# Nanobody swaps against an SDR family oxidoreductase

The target was an SDR family NAD(P)-dependent oxidoreductase from Alphaproteobacteria.

Target sequence: MRGTHPLHYAALSARVGSISDNQLGGWYAYRASKAALNQLMRTLSIELARANPAACVASLHPGTVDTNLSRPFQANVPEQKLFSASYSASCLWQVLDGLDAQMTGGFFAYDGSPIPF

Starting nanobody (VHH), numbered sequentially rather than by an antibody scheme: QVQLAESGGGLVQPGGSLRLSCSASGGSHIFHIMGWYRQAPGKQRELVASIYGYILGTTNYADSVKGRFTISRDNVEKRVYLEMNNLKPEDTAVYYCNAKFGYREYWGQGTQVTVSS

Computed backbone of the complex, before any changes:
């Protein structure tokens, strides 16, 4: 991946993977898996920046999306924040469009807001 | 590059109303915060109103404008509005549009609002 051409590389994480944002506890495996994903993406961003300083690697929180994977967790979704898969995908695409190399290694929500690790 | 453009300023009598509009161009960015700041001559720039969140925004208002001003946004057209009612001479200022995405912050050029009898 050597060069100077733009490259976006993203993975679907979740806000629950933020250690510093964790106030509720619970969900040990889910939180741990998303925190681990965030670390892998951060590590990738550091290595890619050496080969291609124009690359942007990001972990993205898609919101709470109405899918088979999220249904066990939907009972605690506050304030009608449950999204369709198509709506979430549209938001994530727009976030990717706006990210640049200075944001590499970051963790962002579907609305472009930064999430602390 | 993202550019913000304000409109709707002008001269109005005390007790009157104005509606400011701010449009964003130059990209397919979404913004997790949009808002309005103002600066009167010889004073520091201050927050007037902000709206946090892409979908159902949480609003925040300076105490001096609560109940008189209303902020809203149109995410399809990438616009933010400030409806200003019951205007007072102390509301006289240059009003600036502000937007945030990731770690970036954008400002408009400002629009003059003058409240004078």
């Amino acid at each position: 991946m050597r060069g100077t051409h733009p490259l976006h590389y993203a993975a679907l994480s979740a806000r629950v993977g933020s250690i510093s944002d964790n106030q509720l506890g619970g969900w040990y495996a889910y939180r741990a898996s998303k925190a681990a994903l965030n670390q892998l993406m951060r590590t990738l961003s550091i290595e890619l920046a050496r080969a291609n300083p124009a690359a942007c690697v990001a972990s993205l929180h898609p919101g709470t999306v109405d899918t088979n994977l999220s249904r066990p967790f939907q009972a605690n979704v506050p304030e009608q924040k449950l999204f369709s898969a198509s709506y979430s995908a549209s938001c994530l695409w727009q976030v990717l469009d706006g990210l640049d190399a200075q944001m590499t290694g970051g963790f962002f929500a579907y609305d472009g807001s930064p999430i602390p690790f | 590059q993202v550019q913000l453009a304000e409109s709707g300023g002008g001269l109005v009598q005390p007790g009157g109303s104005l509606r400011l509009s701010c449009s964003a161009s130059g990209g397919s960015h979404i913004f997790h915060i949009m808002g309005w700041y103002r600066q009167a001559p010889g004073k520091q720039r201050e927050l007037v109103a902000s709206i946090y969140g892409y979908i159902l925004g949480t609003t925040n208002y300076a105490d001096s404008v609560k109940g008189r001003f209303t902020i809203s946004r149109d995410n399809v057209e990438k616009r933010v509005y400030l409806e200003m009612n019951n205007l007072k001479p102390e509301d006289t200022a240059v009003y600036y549009c502000n937007a945030k995405f990731g770690y970036r912050e954008y400002w408009g050029q400002g629009t003059q609002v003058t409240v004078s009898s």

All structures and outcomes here were computed predictions, and none was measured in an experiment.

## Trial 1: Arg104Gln

Arg104, in the binder's CDR3, formed a salt bridge with target Asp100, hydrogen-bonded to Gln102 and lay against Met103. With glutamine in its place, the design ranked lower than the starting sequence, which remained the parent sequence. The variant could not be placed reliably on the target, but a neutral amide cannot form a salt bridge, so the lost charge was a likely cause.

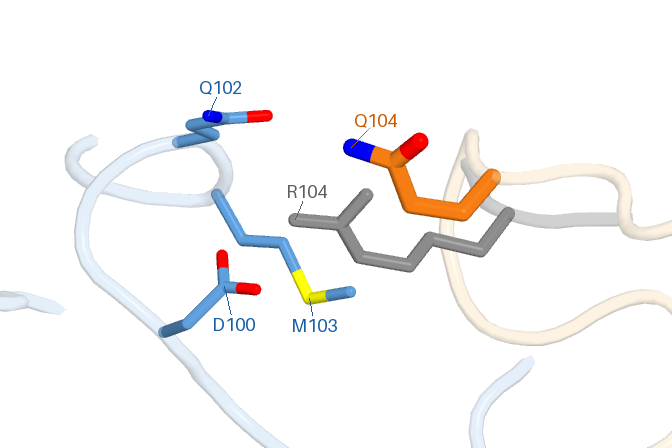
Arg104Gln beside target Asp100, Gln102 and Met103, with the old side chain gray, the new one orange and target residues blue. In every panel, a dashed line is a polar contact in that particular model; only those that persist from model to model count as bonds in the text.

## Trial 2: Arg104Lys

Lysine replaced the same arginine, which touched target Asp100, Gln102 and Met103. The design ranked level with the parent sequence, and the swap was not kept. Lys104 retained only the Asp100 salt bridge, while binder Leu56 gained contact with target Lys81. Taken with the glutamine result, this suggested that positive charge mattered more than arginine's other contacts.

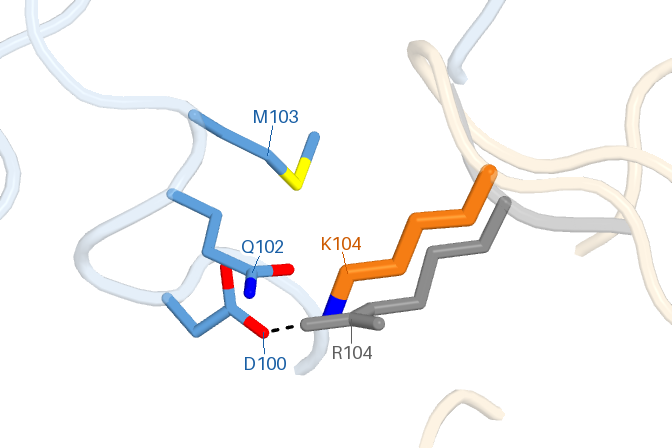
Arg104Lys with target Asp100, Gln102 and Met103.

## Trial 3: Leu56Asp + Gly102Ala

Leu56 in CDR2 only grazed target Lys81, and Gly102 in CDR3 made a backbone-to-backbone hydrogen bond with target Gly112. The double swap was far superior by the score and became the parent sequence.

Ala102 kept the hydrogen bond and added packing against target Met103 and Phe108, whereas Asp56 found no lasting partner. Binder Tyr103 gained target Gly106, and binder Ile30 lost target Val95 and Asp111. The new methyl group plausibly filled a small hydrophobic gap, but neither swap was tried alone, so the gain belonged to the pair.

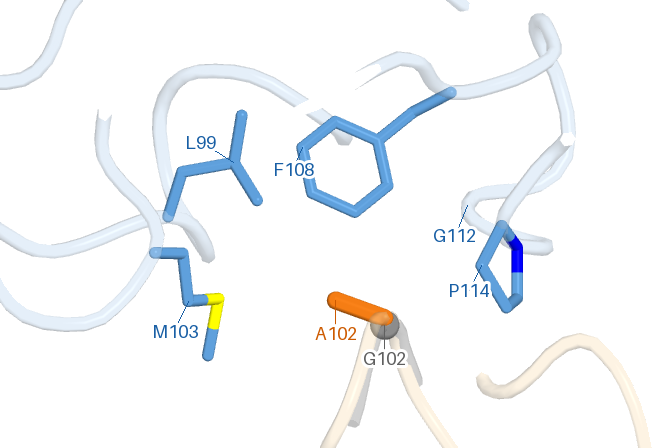
Gly102Ala among target Leu99, Met103, Phe108, Gly112 and Pro114.

## Trial 4: His32Tyr

His32 in CDR1 rested on the target loop formed by Asp111, Gly112 and Ser113. Tyrosine ranked higher and was carried forward. It held those contacts and extended to target Pro114, although binder Tyr103 lost target Gly106. The larger flat ring probably covered the loop more fully, helped by the exposed backbone at the target's glycine.

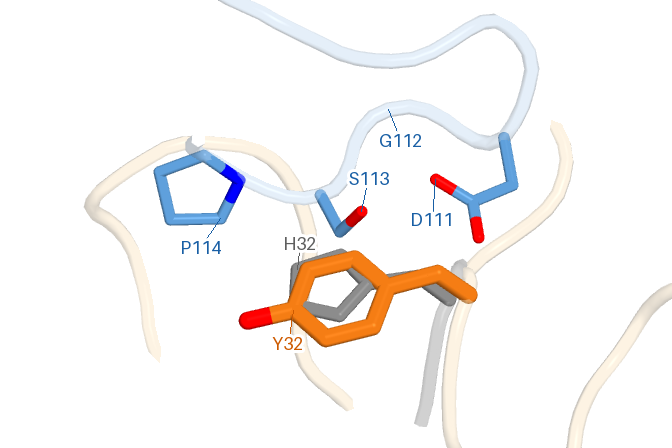
His32Tyr against target Asp111, Gly112, Ser113 and Pro114.

## Trial 5: Tyr32Gln

The binder's new Tyr32, spanning target Asp111 through Pro114, was changed to glutamine. The result was inferior by the score, so tyrosine stayed. Gln32 touched target Asp111 and Ser113 but missed Gly112 and Pro114, suggesting that a flexible polar chain could not replace the ring's broad face.

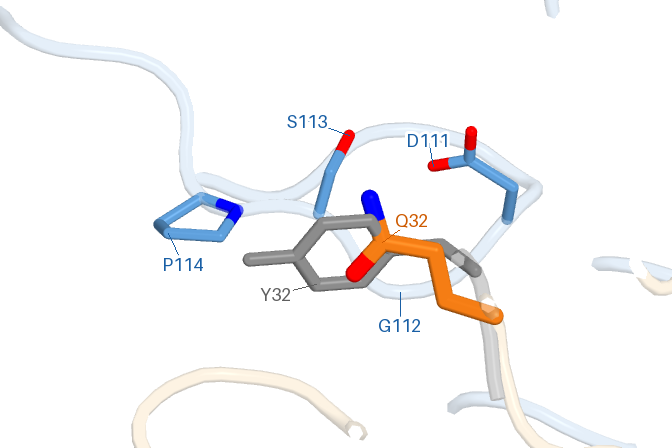
Tyr32Gln beside the target loop from Asp111 to Pro114.

## Trial 6: Phe101Ile

Phe101 in CDR3 sat among target Val95, Gly98, Leu99 and Gly112, between the end of a helix and a loop. Isoleucine ranked far lower and was dropped. No dependable binding arrangement emerged. Because isoleucine is also hydrophobic, the site seemed to need phenylalanine's reach or flat shape as well.

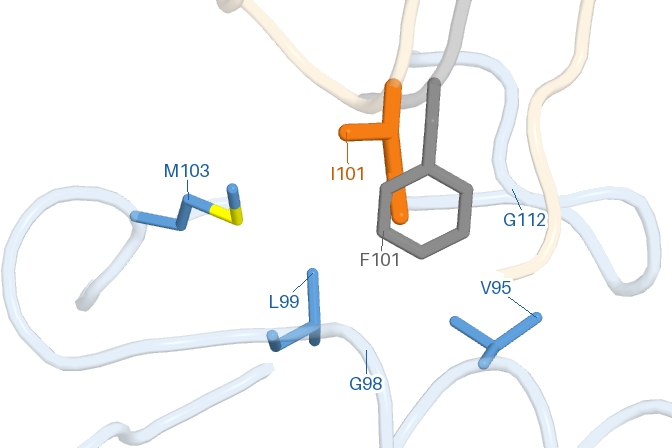
Phe101Ile among target Val95, Gly98, Leu99, Met103 and Gly112.

## Trial 7: Ile55Pro

In the parent sequence, Ile55 of CDR2 made only glancing contact with target Tyr87. Proline proved superior by the score and was adopted. Pro55 nestled against target Lys81, Phe83 and Tyr110, while binder Tyr54 shifted from target Tyr110 to Tyr87. Proline restricts the backbone and pairs well with aromatic rings, so it may have settled CDR2 into a closer fit.

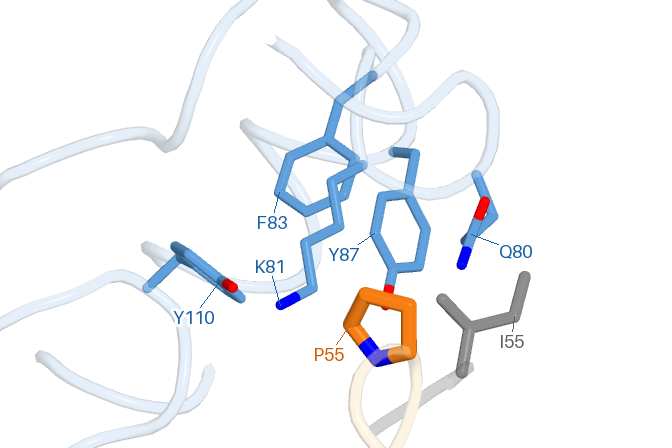
Ile55Pro with target Gln80, Lys81, Phe83, Tyr87 and Tyr110.

## Trial 8: Tyr54Leu

Tyr54 in CDR2, which leaned on target Tyr87, was replaced with leucine. The ranking was essentially unchanged, and the parent sequence stood. Leu54 contacted target Tyr110 and Asp111 instead, so one modest packing arrangement may have been traded for another of similar value.

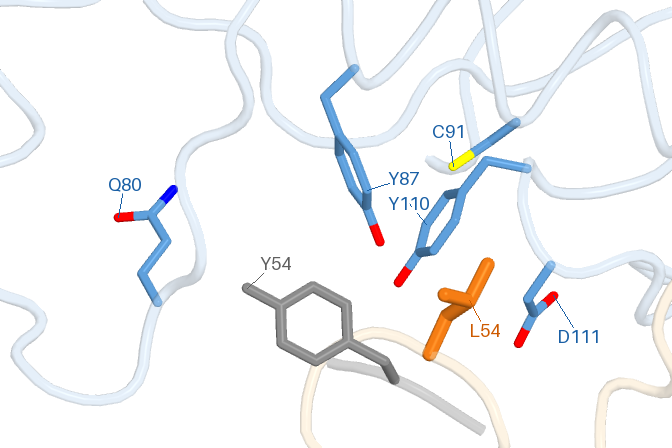
Tyr54Leu near target Gln80, Tyr87, Cys91, Tyr110 and Asp111.

## Trial 9: Tyr52Arg + Tyr54Leu

Both swaps fell in CDR2, where Tyr52 had no consistent target contact and Tyr54 touched target Tyr87. The pair ranked about even with the parent sequence and was not retained. Arg52 only brushed target Asp111, with no salt bridge seen, and Leu54 skimmed target Tyr87, Tyr110 and Asp111. Neither binder position appeared to carry much of the interface.

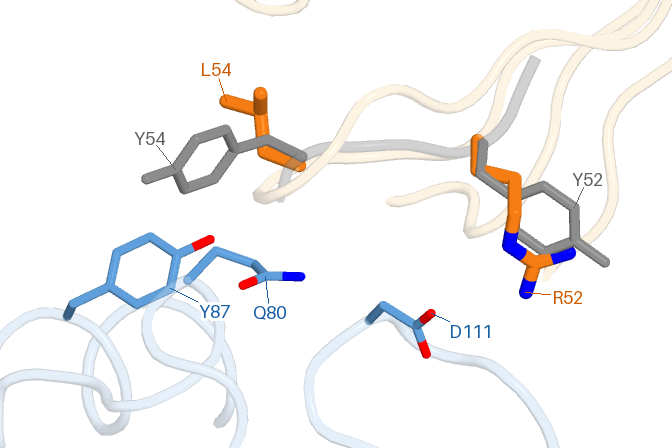
Tyr52Arg + Tyr54Leu near target Gln80, Tyr87 and Asp111.

## Trial 10: His29Lys

His29 in CDR1 lay against Gly98 of the target helix. Lysine made no clear difference by the score, and histidine stayed. Lys29 had no persistent target contact, which implied that the histidine's packing contributed little.

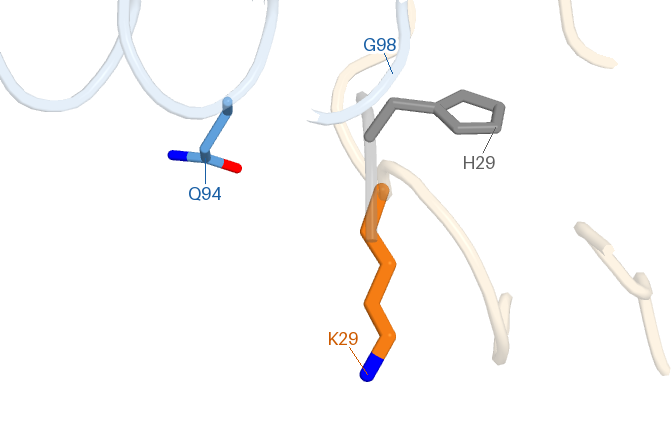
His29Lys beside target Gln94 and Gly98.

## Trial 11: Tyr32Met

Methionine took the place of binder Tyr32, which covered target Asp111 through Pro114. This design was far inferior by the score and was set aside. Met32 reached target Asp111, Ser113 and Pro114 but not Gly112, and binder Tyr103 lost target Met103. Reaching Pro114 was evidently insufficient, and a ring lying across Gly112 may have mattered more.

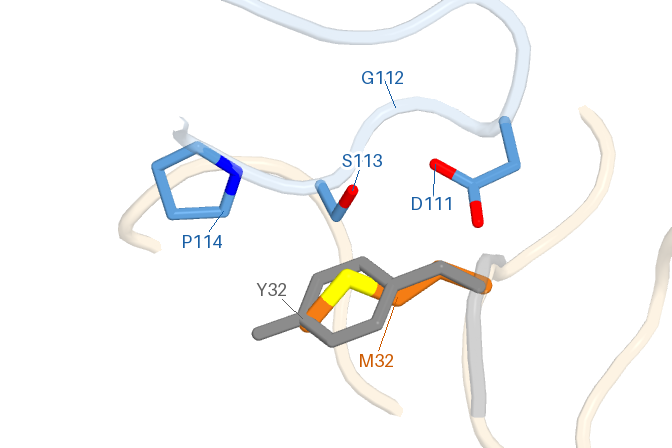
Tyr32Met with target Asp111, Gly112, Ser113 and Pro114.

## Trial 12: Tyr32Lys

Binder Tyr32, on the same target loop, was exchanged for lysine. The variant ranked far below the parent sequence and was discarded. Its placement was too uncertain for contacts to be read. Any attraction to target Asp111 apparently failed to make up for the missing ring.

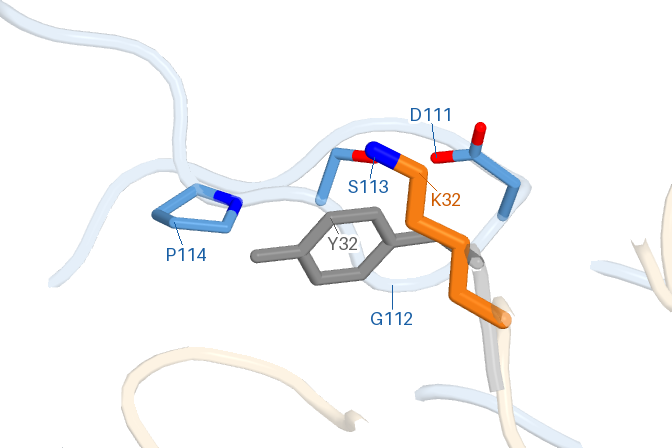
Tyr32Lys alongside target Asp111 through Pro114.

## Trial 13: Tyr32Phe + Ala102Tyr

Binder Tyr32 lay along target Asp111 through Pro114, while binder Ala102 touched target Met103 and Phe108 and hydrogen-bonded to Gly112. Together the swaps ranked far lower, and neither was kept. The prediction gave no trustworthy complex. Tyrosine may have overfilled the space that suited alanine, but that effect could not be separated from the loss of the hydroxyl at binder position 32.

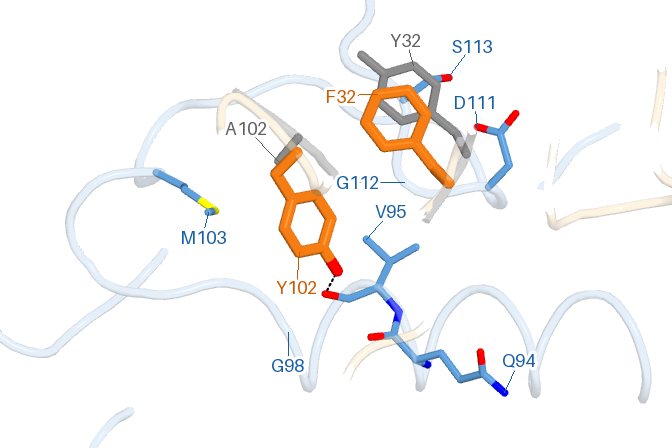
Tyr32Phe + Ala102Tyr with target Gln94, Val95, Gly98, Met103 and Asp111 through Ser113.

## Trial 14: Tyr32Gly

Glycine removed the side chain with which binder Tyr32 covered target Asp111 through Pro114. The design was much inferior by the score, leaving the parent sequence in place. Gly32 made only a backbone-to-backbone hydrogen bond with target Asp111, and binder Tyr54 picked up target Cys91 and Tyr110. These additions seemingly could not offset the lost packing, and glycine may also have loosened CDR1.

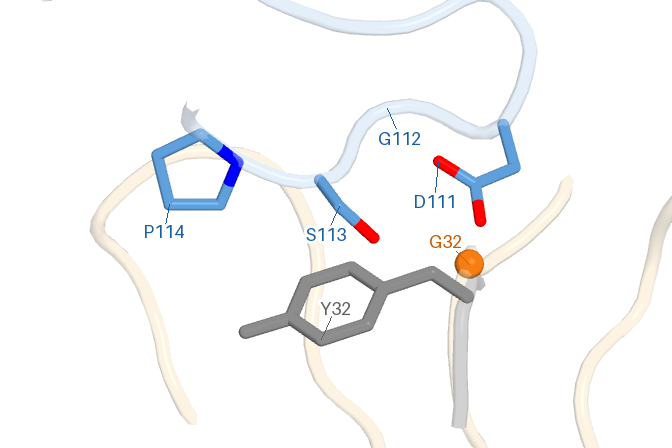
Tyr32Gly next to target Asp111, Gly112, Ser113 and Pro114.

## Trial 15: Pro55Met + Phe101Thr

Binder Pro55 contacted target Lys81, Phe83 and Tyr110, and binder Phe101 contacted target Val95, Gly98, Leu99 and Gly112. The combination ranked far lower and was dropped. No reliable arrangement was found. A small polar threonine probably suited the hydrophobic site poorly, though losing the proline could also have contributed.

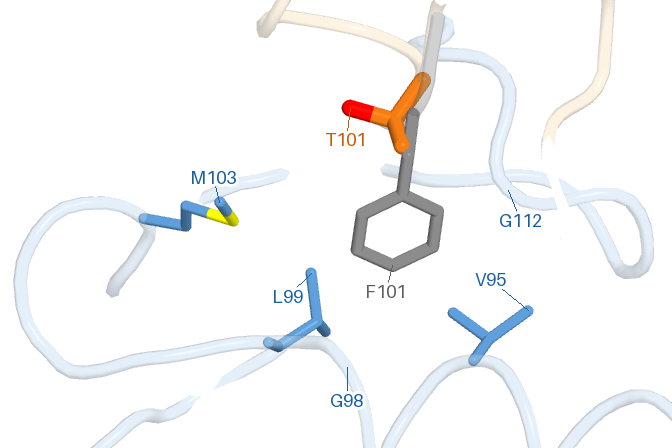
Phe101Thr, with the variant overlaid on the parent sequence's pose, among target Val95, Gly98, Leu99, Met103 and Gly112.

## Trial 16: Phe101Val

Valine alone replaced binder Phe101 in its site among target Val95, Gly98, Leu99 and Gly112. By the score it was far inferior, and phenylalanine stayed. The modelled complex was too uncertain to interpret, but the result echoed isoleucine: a short, branched side chain probably could not span the gap between the target's helix and loop.

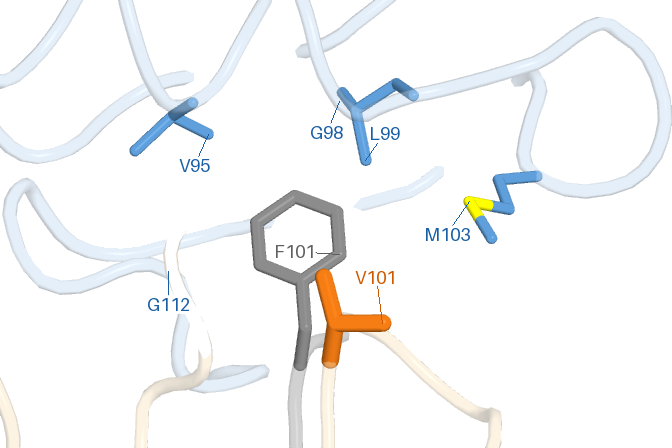
Phe101Val with target Val95, Gly98, Leu99, Met103 and Gly112.

## Trial 17: Tyr54Phe

This swap removed the hydroxyl from binder Tyr54, which rested on target Tyr87. The variant ranked on a par with the parent sequence and was not adopted. Phe54 kept the same contact, so the hydroxyl appeared dispensable, in keeping with the earlier tolerance of leucine.

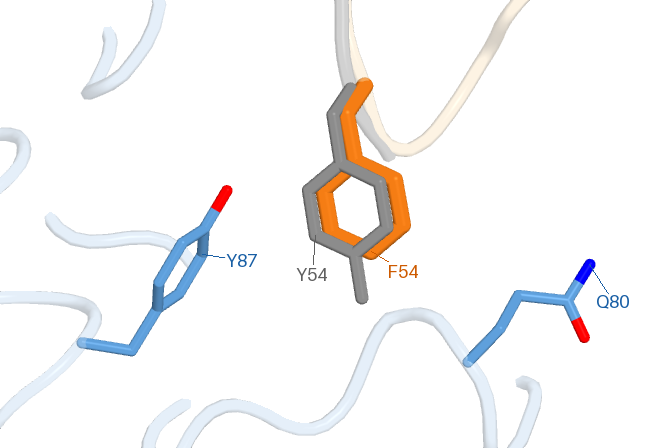
Tyr54Phe near target Gln80 and Tyr87.

## Trial 18: Tyr32Val + Tyr103Phe

Tyr32 in CDR1 covered target Asp111 through Pro114, and Tyr103 in CDR3 lay against target Met103, Phe108 and Pro114. The double swap ranked far lower and was not kept. It yielded no credible placement on the target. Losing the ring at binder position 32 could have been enough, given the earlier swaps there, so the effect of Tyr103Phe remained unknown.

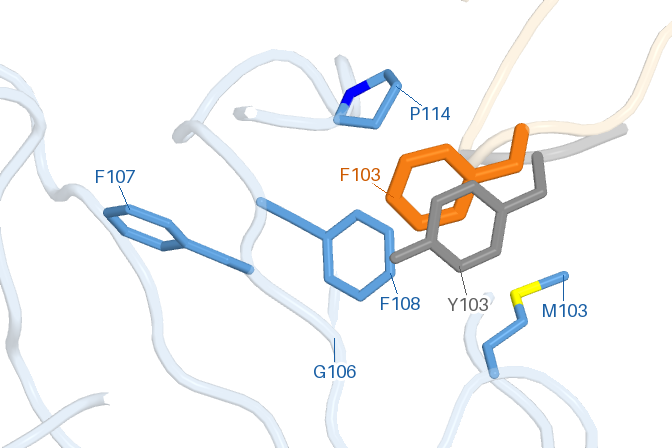
Tyr103Phe, with the variant overlaid on the parent sequence's pose, near target Met103, Gly106, Phe107, Phe108 and Pro114.

## Final design: His32Tyr + Ile55Pro + Leu56Asp + Gly102Ala

The best design was the parent sequence established in trial 7. It ranked far higher than the start, and its interface was predicted with moderate confidence.

Final sequence: QVQLAESGGGLVQPGGSLRLSCSASGGSHIFYIMGWYRQAPGKQRELVASIYGYPDGTTNYADSVKGRFTISRDNVEKRVYLEMNNLKPEDTAVYYCNAKFAYREYWGQGTQVTVSS

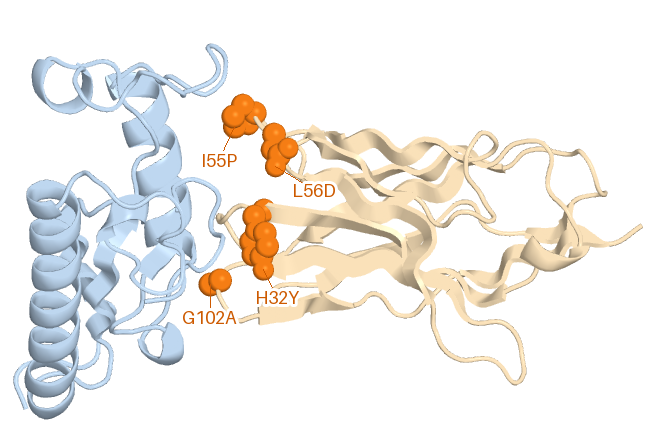
The final complex, with the target pale blue, the binder pale orange and side chains that differ from the start as orange spheres.

## What the predictions favored

The predictions favored a binder that covered the target's Asp111 to Pro114 loop and the hydrophobic surface beside it. Aromatic rings at binder positions 32 and 101 were the clearest preferences. Tyrosine served best across the loop, ahead of histidine, and phenylalanine best fitted the site by target Val95 and Leu99.

Elsewhere in CDR3, a small residue at 102 kept the backbone hydrogen bond to target Gly112, with alanine adding packing, although its gain was seen only together with Leu56Asp. Binder Tyr103 shared that surface but was never changed alone. Position 104 favored a positive charge, arginine or lysine, facing target Asp100. In CDR2, proline was preferred to isoleucine at 55, near target Phe83 and Tyr110. Binder positions 29, 52 and 54 tolerated the swaps tried.

The predictions argued against non-aromatic residues at binder position 32, short branched ones at 101, loss of the charge at 104 and, less certainly, a bulky side chain at 102.